# Mutating a nanobody against a DUF4907 domain-containing protein

The target was a DUF4907 domain-containing protein from Bacteroidaceae: MKQTHQASTGILLLMSLCLCFCTGRKMQDRQQLFTCSPFPTAQGYGYVILQGSDTLIYQPFIPAIGGRRTFPTETQAKNTGQLVVQKLSEGKSPTLTREEVQNCLNKNSH

The starting nanobody, numbered sequentially along its chain, was: QVQLQESGGGSVQAGGSLKLSCAASGRTISKDTIGWFRQAPGQDREFVATIRSRGTTFYADSVKGRFTISRDNAKNTGYLQMNSLKPEDTAVYYCAAWDGPFGVDPGNFDYWGQGTQVTVSS

Predicted structure:
């Protein structure tokens, strides 16, 4: 098993493994998983949302703010797409408000 | 040349219904994603609904349960059935199409109609 992972996340997962494999709060696996993959564009980054192997949403530009401006960083694209994944998993519309997008852009560097 | 032509707009009382059509010419849109957007005065163009070529749909939260997007590929036409209309649904409604997966941002769509006015009075 060789997976690159963030040190803080890896440490937390190891400690959790000692306590309990599941807390009984994990989501029911009642719907197909949505995932976010950031991708490079000519001028920055975008994201795709997948459902299984199906490309569900293709978003090469920052949504909601007008124009065709791309995300400056891969992390910003991934953070924004993860909010879309969260909404889809909750059965909500995959659209984002201008405020939600701005919050995702202001969250940085993880 | 590719044209999308909306029809079915007009004025209606709150609680009423309208059905918009988006007829395409110059391109077969059966493989396209169709989107409906709307723009009220002084506001940005807003996503309303989208349908993929294979029939899967998404809706804005504000219209879910009241609006239904559909398509008839044999007629090269998309539709938006709007029920339980509210004054806040008043806008110019635009049809759009492109040959990609879902797009919920106007910038993703290559082809646009000229828009049709929907006015909902209280």
């Amino acid at each position: 098993m060789k997976q690159t992972h963030q040190a803080s996340t890896g440490i937390l997962l190891l400690m959790s493994l000692c306590l309990c494999f599941c807390t009984g709060r994990k989501m029911q696996d009642r719907q197909q998983l949505f995932t976010c993959s950031p991708f490079p564009t000519a001028q920055g980054y975008g994201y795709v949302i997948l459902q299984g192997s199906d490309t569900l949403i293709y978003q090469p530009f920052i949504p909601a703010i007008g124009g065709r401006r791309t995300f400056p960083t891969e992390t910003q694209a991934k953070n924004t797409g993860q909010l879309v994944v969260q909404k889809l998993s909750e059965g909500k519309s995959p659209t984002l408000t201008r405020e939600e997008v701005q919050n995702c852009l202001n969250k940085n560097s993880h | 040349q590719v044209q999308l032509q909306e029809s079915g707009g007009g004025s209606v009382q709150a609680g009423g219904s309208l059905k918009l059509s988006c007829a395409a010419s110059g391109r077969t849109i059966s493989k396209d994603t169709i989107g409906w957007f709307r723009q009220a005065p002084g506001q940005d163009r807003e996503f309303v609904a989208t349908i993929r070529s294979r029939g899967t749909t998404f809706y804005a939260d504000s219209v879910k349960g009241r609006f239904t997007i559909s398509r008839d590929n044999a007629k090269n036409t998309g539709y938006l059935q709007m029920n339980s209309l509210k004054p806040e649904d008043t806008a110019v409604y635009y049809c759009a199409a492109w040959d990609g997966p879902f797009g919920v941002d106007p910038g993703n769509f290559d082809y646009w109609g000229q828009g049709t006015q929907v006015t909902v009075s209280s």

All structures and binding outcomes here were computed, not measured.

## Round 1: N108D

Against the target, the N108D variant was predicted to perform worse than the starting design, which remained the template, the best design so far. In the binder's CDR3, N108 had hydrogen-bonded to the backbone of target Y58. Aspartate has a similar shape but is negatively charged and cannot donate a hydrogen bond, which may have mattered here. The variant could not be placed reliably on the target.

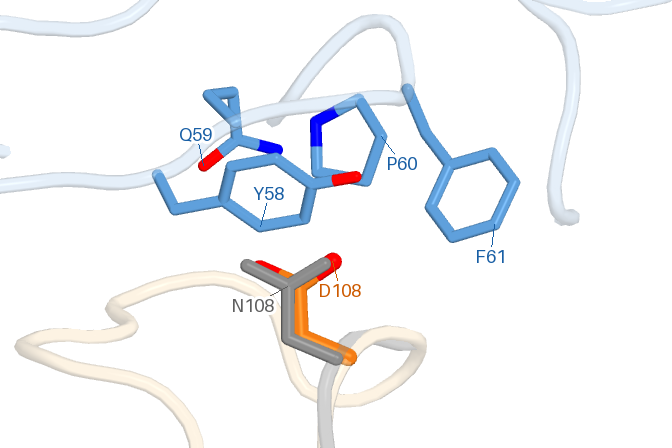
N108D, overlaid on the template's pose near target Y58, Q59, P60 and F61, with the old side chain gray, the new one orange and target residues blue. Here and below, any dashes link polar atoms that lie close in one sampled model; a bond that most other predictions lack is treated as absent in the text.

## Round 2: D105I

When introduced into CDR3, D105I severely impaired predicted binding and was discarded. Binder D105 had rested against target P63 and hydrogen-bonded to the backbone of target A64. Isoleucine's side chain cannot form such a bond, a plausible cause, although the variant's pose was too uncertain to confirm it.

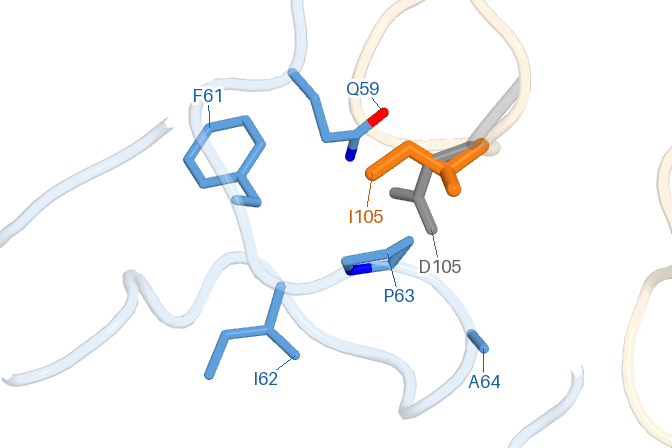
D105I, overlaid on the template's pose near target Q59, F61, I62, P63 and A64.

## Round 3: D105Y and N108L

With D105Y and N108L in the binder, predicted affinity fell, so the template stood. The pair replaced the small polar side chains that had bonded to the backbone of target A64 and Y58 with bulkier, greasier ones. No dependable pose emerged, and neither mutation could be blamed individually.

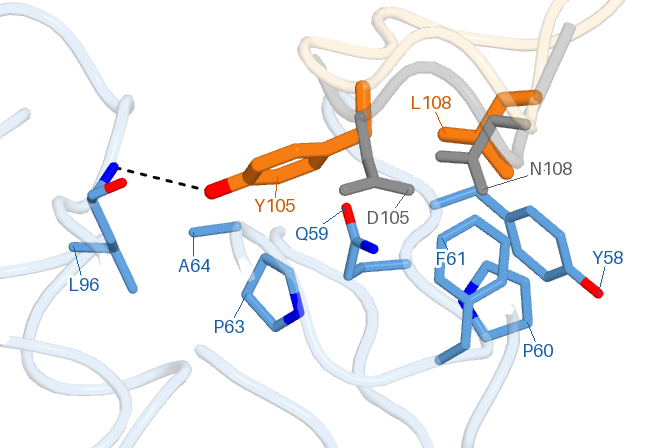
D105Y and N108L near target Y58, Q59, P60, F61, P63, A64 and L96.

## Round 4: F58Y and N108W

The variant carrying F58Y and N108W was predicted to perform far worse than the template and was dropped. In CDR2, binder F58 had sat against target L56, I57, L88 and P94. Tyrosine brought a hydroxyl to that hydrophobic patch, while tryptophan added considerable bulk at binder position 108. Either might have disturbed the fit, but the modelled arrangement was too unreliable to tell.

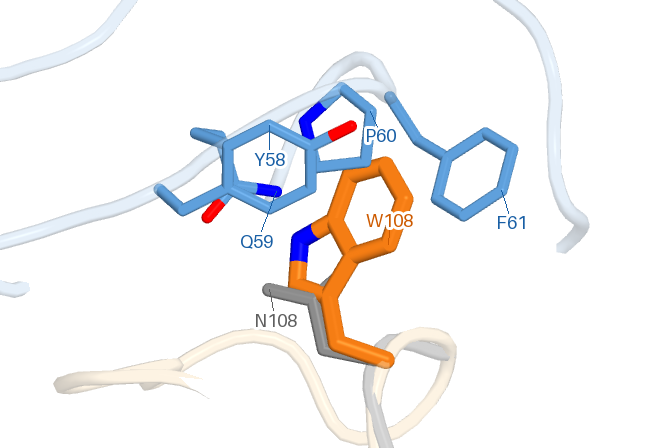
N108W, overlaid on the template's pose near target Y58, Q59, P60 and F61.

## Round 5: F102L

Introducing F102L into CDR3 improved predicted binding, and this variant became the template. Binder F102 had paired its backbone with those of target strand residues L56 and Y58, while touching L56 and I57. Leucine kept the bond and the packing with L56 but gave up the rest, and binder N108 lost its bond to target Y58. These losses did not explain the gain, though a smaller hydrophobic side chain may have sat more comfortably against the strand.

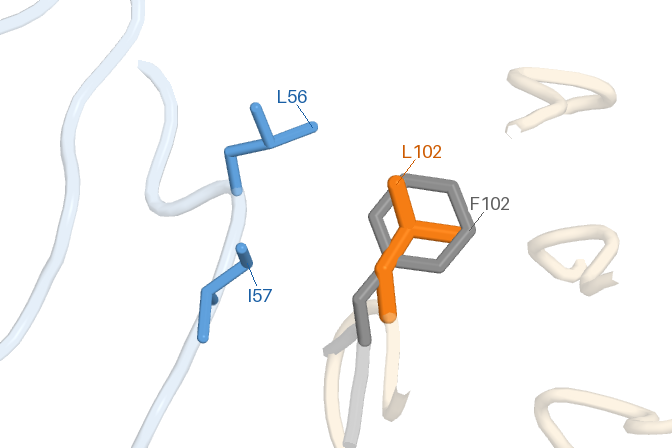
F102L beside target L56 and I57.

## Round 6: W98F and G107S

When W98F and G107S went into CDR3, predicted affinity rose, and both were carried forward. Binder W98 had leaned on target Y58, which the smaller phenylalanine only grazed. Serine kept glycine's backbone bond to target R68, and added a hydrogen bond to target Q59 and contact with target F61.

Elsewhere, binder F58 gained contact with target I57, binder N108 recovered its bond to target Y58, and binder D110 formed a salt bridge with target R68. Serine's small hydroxyl group looked well suited to its polar neighbor, but neither mutation was tested alone.

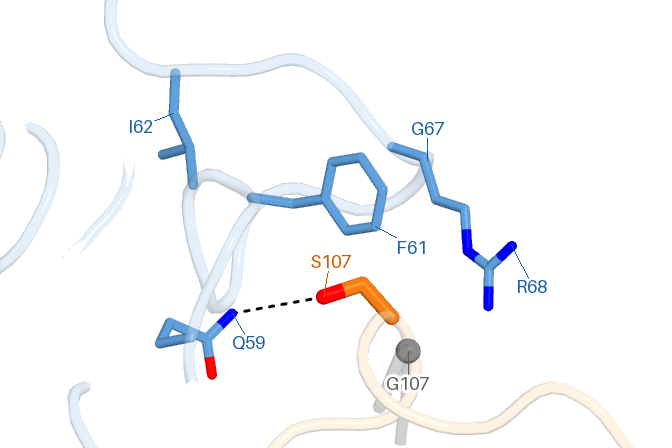
G107S near target Q59, F61, I62, G67 and R68.

## Round 7: F109W

The F109W variant was predicted to bind far more weakly than the template and was set aside. The backbone of binder F109, in CDR3, had hydrogen-bonded to target R68, whereas tryptophan hardly reached it. Binder S107 also lost target Q59 and F61, and binder F58 lost target I57. The larger ring probably shifted the loop, showing how a side chain can affect contacts it does not make itself.

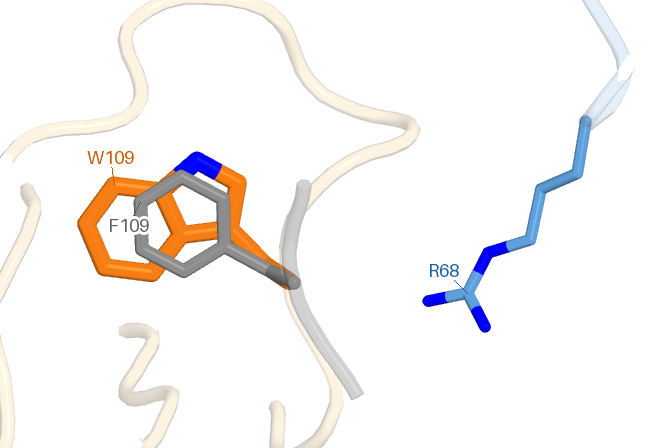
F109W beside target R68.

## Round 8: R52N

In CDR2, R52N had essentially no effect on predicted binding, and the template kept its arginine. Binder R52 had formed a salt bridge with target D54 and a hydrogen bond to the backbone of target T55. The shorter, neutral asparagine made no lasting contact. Those interactions apparently contributed little net benefit, as can happen when water competes for charged groups.

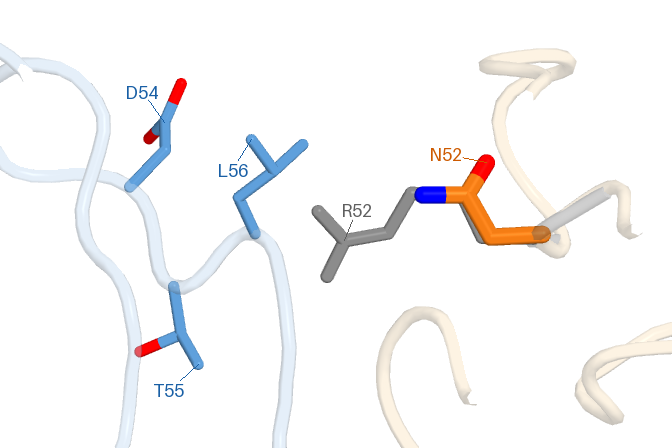
R52N near target D54, T55 and L56.

## Round 9: F58L and N108V

With F58L and N108V together, predicted affinity rose sharply, making this the new template. Of the target patch formed by L56, I57, L88 and P94, binder L58 retained only I57. In CDR3, valine exchanged asparagine's hydrogen bonds to target Y58 and Q59 for nonpolar contact with the same residues.

Binder V104 gained target I57 and lost T95. The salt bridge from binder R52 to target D54 disappeared, as did the backbone bond from binder Y59 to target S93. Compact hydrophobic side chains may have let the binder settle better along the target strand, though the credit belonged to the pair.

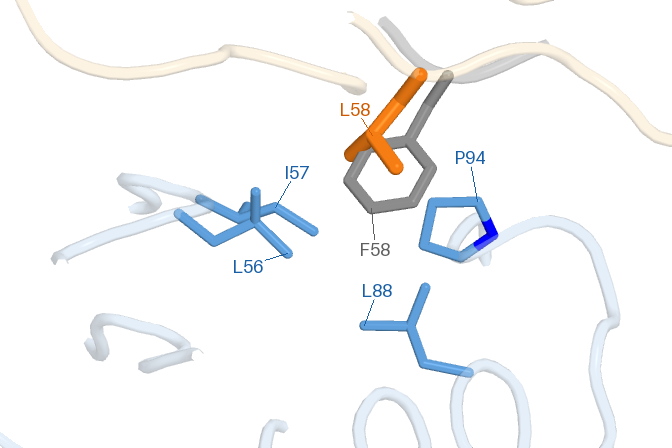
F58L near target L56, I57, L88 and P94.

## Round 10: D105F

Against the target, the D105F variant was predicted to perform worse than the template and was not kept. Phenylalanine spread across target Q59, P63, A64, T95 and L96 but lacked aspartate's hydrogen bond to the A64 backbone. Binder S107 lost target Q59 and F61, and binder V108 lost Q59. A broader footprint seemingly could not repay the loss of a polar anchor and its neighboring contacts.

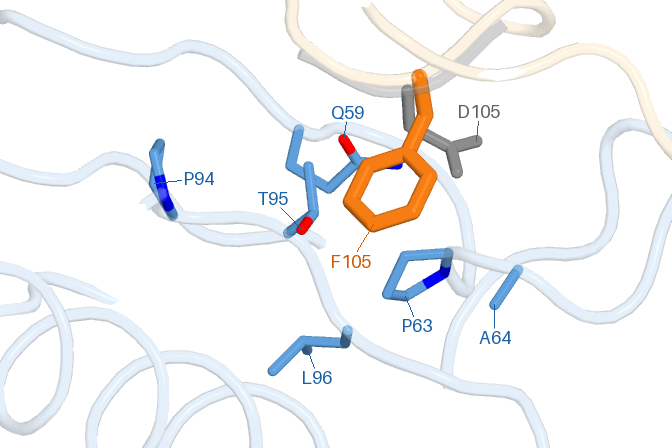
D105F among target Q59, P63, A64, P94, T95 and L96.

## Round 11: V104P

Placing V104P in CDR3 impaired predicted binding, so valine stayed. Proline touched target I57 and P94 just as valine had, but binder V108 traded its contact with target Y58 for P60. Because proline restricts the backbone, the cost may have come from a change in loop shape.

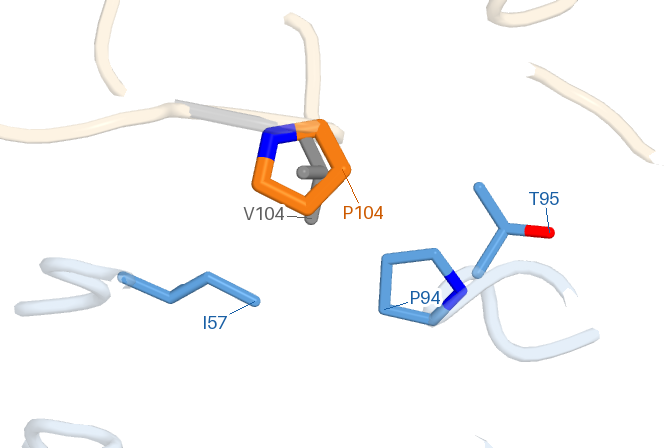
V104P near target I57, P94 and T95.

## Round 12: R52N and L102F

When R52N and L102F were combined, predicted affinity fell steeply, and the template was retained. Asparagine lost binder R52's bond to the target T55 backbone. Phenylalanine kept the backbone pairing with target L56 and Y58, which leucine also made in this template, and added contact with target I57. Binder V104 lost I57 and gained T95, while binder F98 lost target Y58 and framework D61 lost target K92.

Rounds 5 and 8 pointed toward L102F as the likelier cause, perhaps through crowding at I57, but both had used earlier templates.

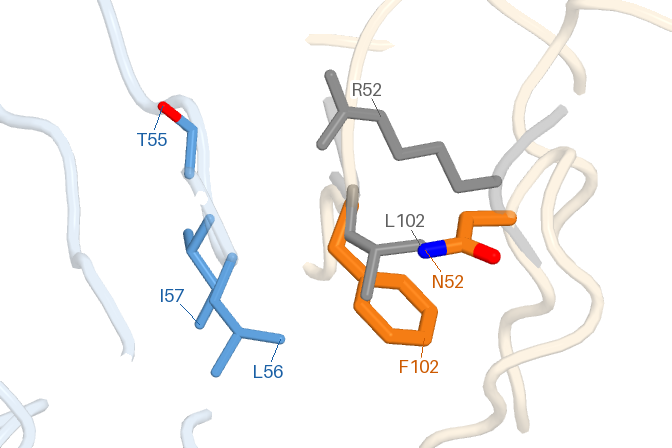
L102F and R52N near target T55, L56 and I57.

## Round 13: G103I

The G103I variant was predicted to perform far worse than the template and went no further. This CDR3 glycine had only brushed target Y58, and isoleucine made fuller contact. However, binder V104 shifted from target I57 to T95, and binder D105 left target P63 and A64 to touch and hydrogen-bond with Q59. Glycine probably allowed a backbone shape that positioned those neighbors and that branched isoleucine could not easily adopt.

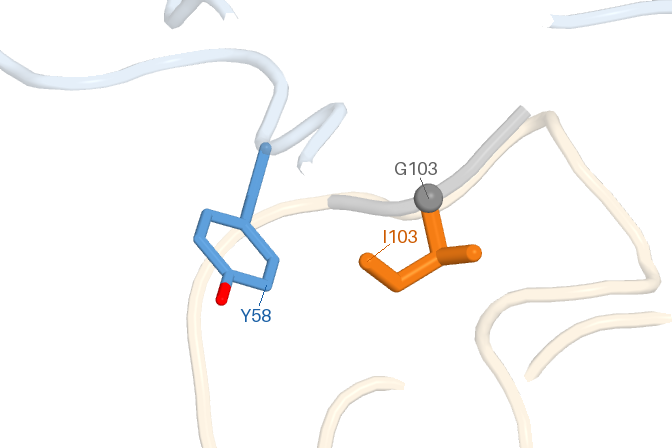
G103I beside target Y58.

## Round 14: R54W and P101S

Introduced together, R54W and P101S weakened predicted binding, and neither was adopted. Binder position 54, in CDR2, had no persistent target contact with either side chain. In CDR3, P101 had lain against target T55 and Y58, whereas serine kept only T55. Binder V108 also exchanged target Y58 for P60. Poorer coverage of Y58 was a plausible cause, though an indirect effect of tryptophan could not be excluded.

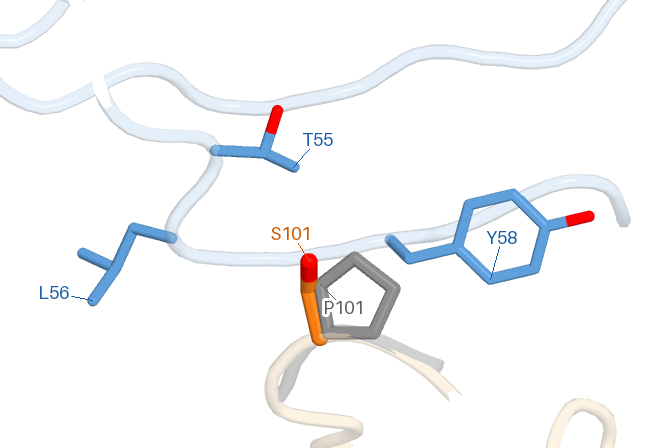
P101S near target T55, L56 and Y58.

## Round 15: D105Q

With D105Q in the binder, predicted affinity dropped sharply, so aspartate remained. Glutamine touched target Q59 and P63 but missed the hydrogen bond to the A64 backbone, and binder S107 again lost target Q59 and F61. Polarity alone was therefore not enough. Together with the hydrophobic replacements, this suggested that the site depended on aspartate's short reach, its charge, or both.

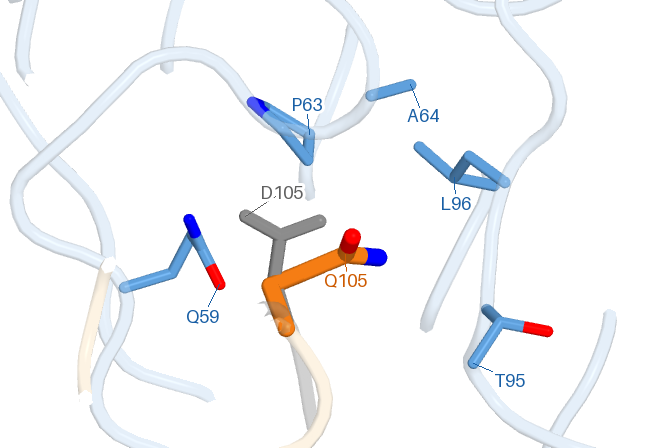
D105Q near target Q59, P63, A64, T95 and L96.

## Round 16: F98I and D110E

The variant with F98I and D110E, both in CDR3, was predicted to perform worse than the template and was rejected. Binder F98 was in contact with target Y58 in this template, and isoleucine did not sustain that contact. Glutamate preserved the charge of binder D110, but its longer side chain lost the salt bridge and only skimmed target R68. Either loss could have contributed.

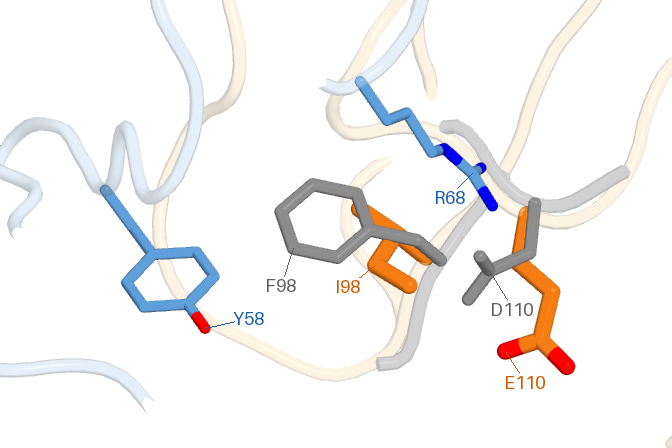
D110E and F98I with target Y58 and R68.

## Round 17: L58I and D110L

Introducing L58I and D110L left predicted binding about the same, and the template was unchanged. Binder I58 reached target L56 and P94 as well as I57, and binder V104 gained target T95. Leucine at binder position 110 gave up the salt bridge with target R68. Either the added packing offset that loss, or neither change mattered much.

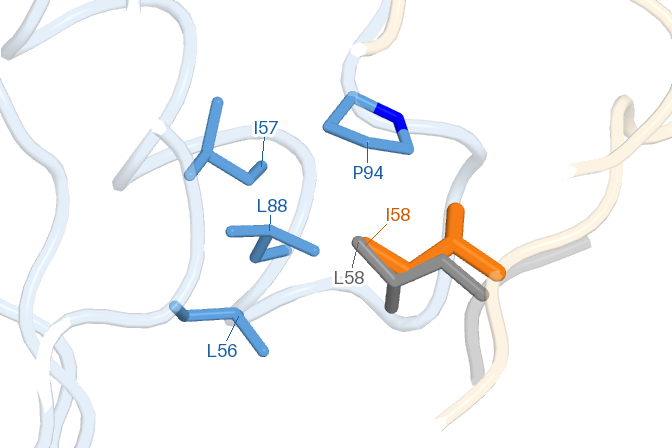
L58I near target L56, I57, L88 and P94.

## Round 18: Y59F

When Y59F was put into CDR2, predicted affinity held, and the template kept its tyrosine. Both rings made only glancing contact with target S93 and P94, while binder V104 gained target T95 in the variant. The tyrosine hydroxyl apparently added little to the interface.

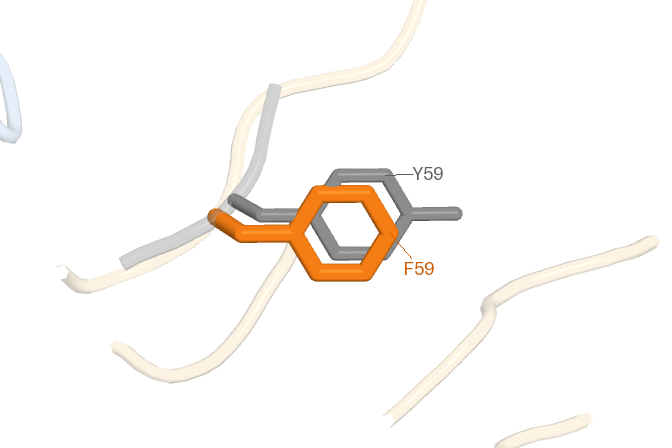
Y59F, with no target residue close enough to be drawn.

## The resulting design

The best design was the round 9 template, carrying F58L, W98F, F102L, G107S and N108V. It was predicted to bind far better than the starting nanobody, with a confidently modelled interface.

Its sequence was: QVQLQESGGGSVQAGGSLKLSCAASGRTISKDTIGWFRQAPGQDREFVATIRSRGTTLYADSVKGRFTISRDNAKNTGYLQMNSLKPEDTAVYYCAAFDGPLGVDPSVFDYWGQGTQVTVSS

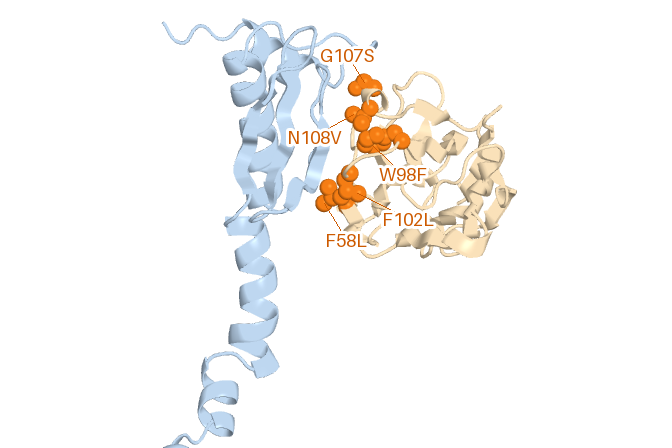
The whole final complex, with the target pale blue, the binder pale orange and side chains that differ from the start as orange spheres.

## What the predictions favored

The core of the site was the target strand from T55 to Q59, gripped mainly by CDR3. Binder L102 paired its backbone with target L56 and Y58, binder L58 and V104 covered target I57, and binder F98, P101 and V108 surrounded target Y58. The predictions favored compact aliphatic side chains at binder positions 58, 102, 104 and 108, with phenylalanine at 98 and proline at 101. Only the preferences at 102 and 104 rested on single mutations.

The adjoining target loop called for small, well-placed polar groups: binder D105 for the A64 backbone and, with less direct evidence, S107 for Q59. Binder G103 and F109 appeared to support the loop shape that presented them. Framework F47, D61 and K64 met the target's G91 to T95 loop but were never varied. The side-chain contacts of binder R52 and the hydroxyl of Y59 looked dispensable, and the D110 salt bridge was not clearly required.

The predictions argued against replacing binder D105, adding bulk at 102, 103 or 109, putting proline at 104, or placing a negative charge at 108. A mutation that widened its own contact with the target tended to fare poorly when it disrupted the contacts of its CDR3 neighbors.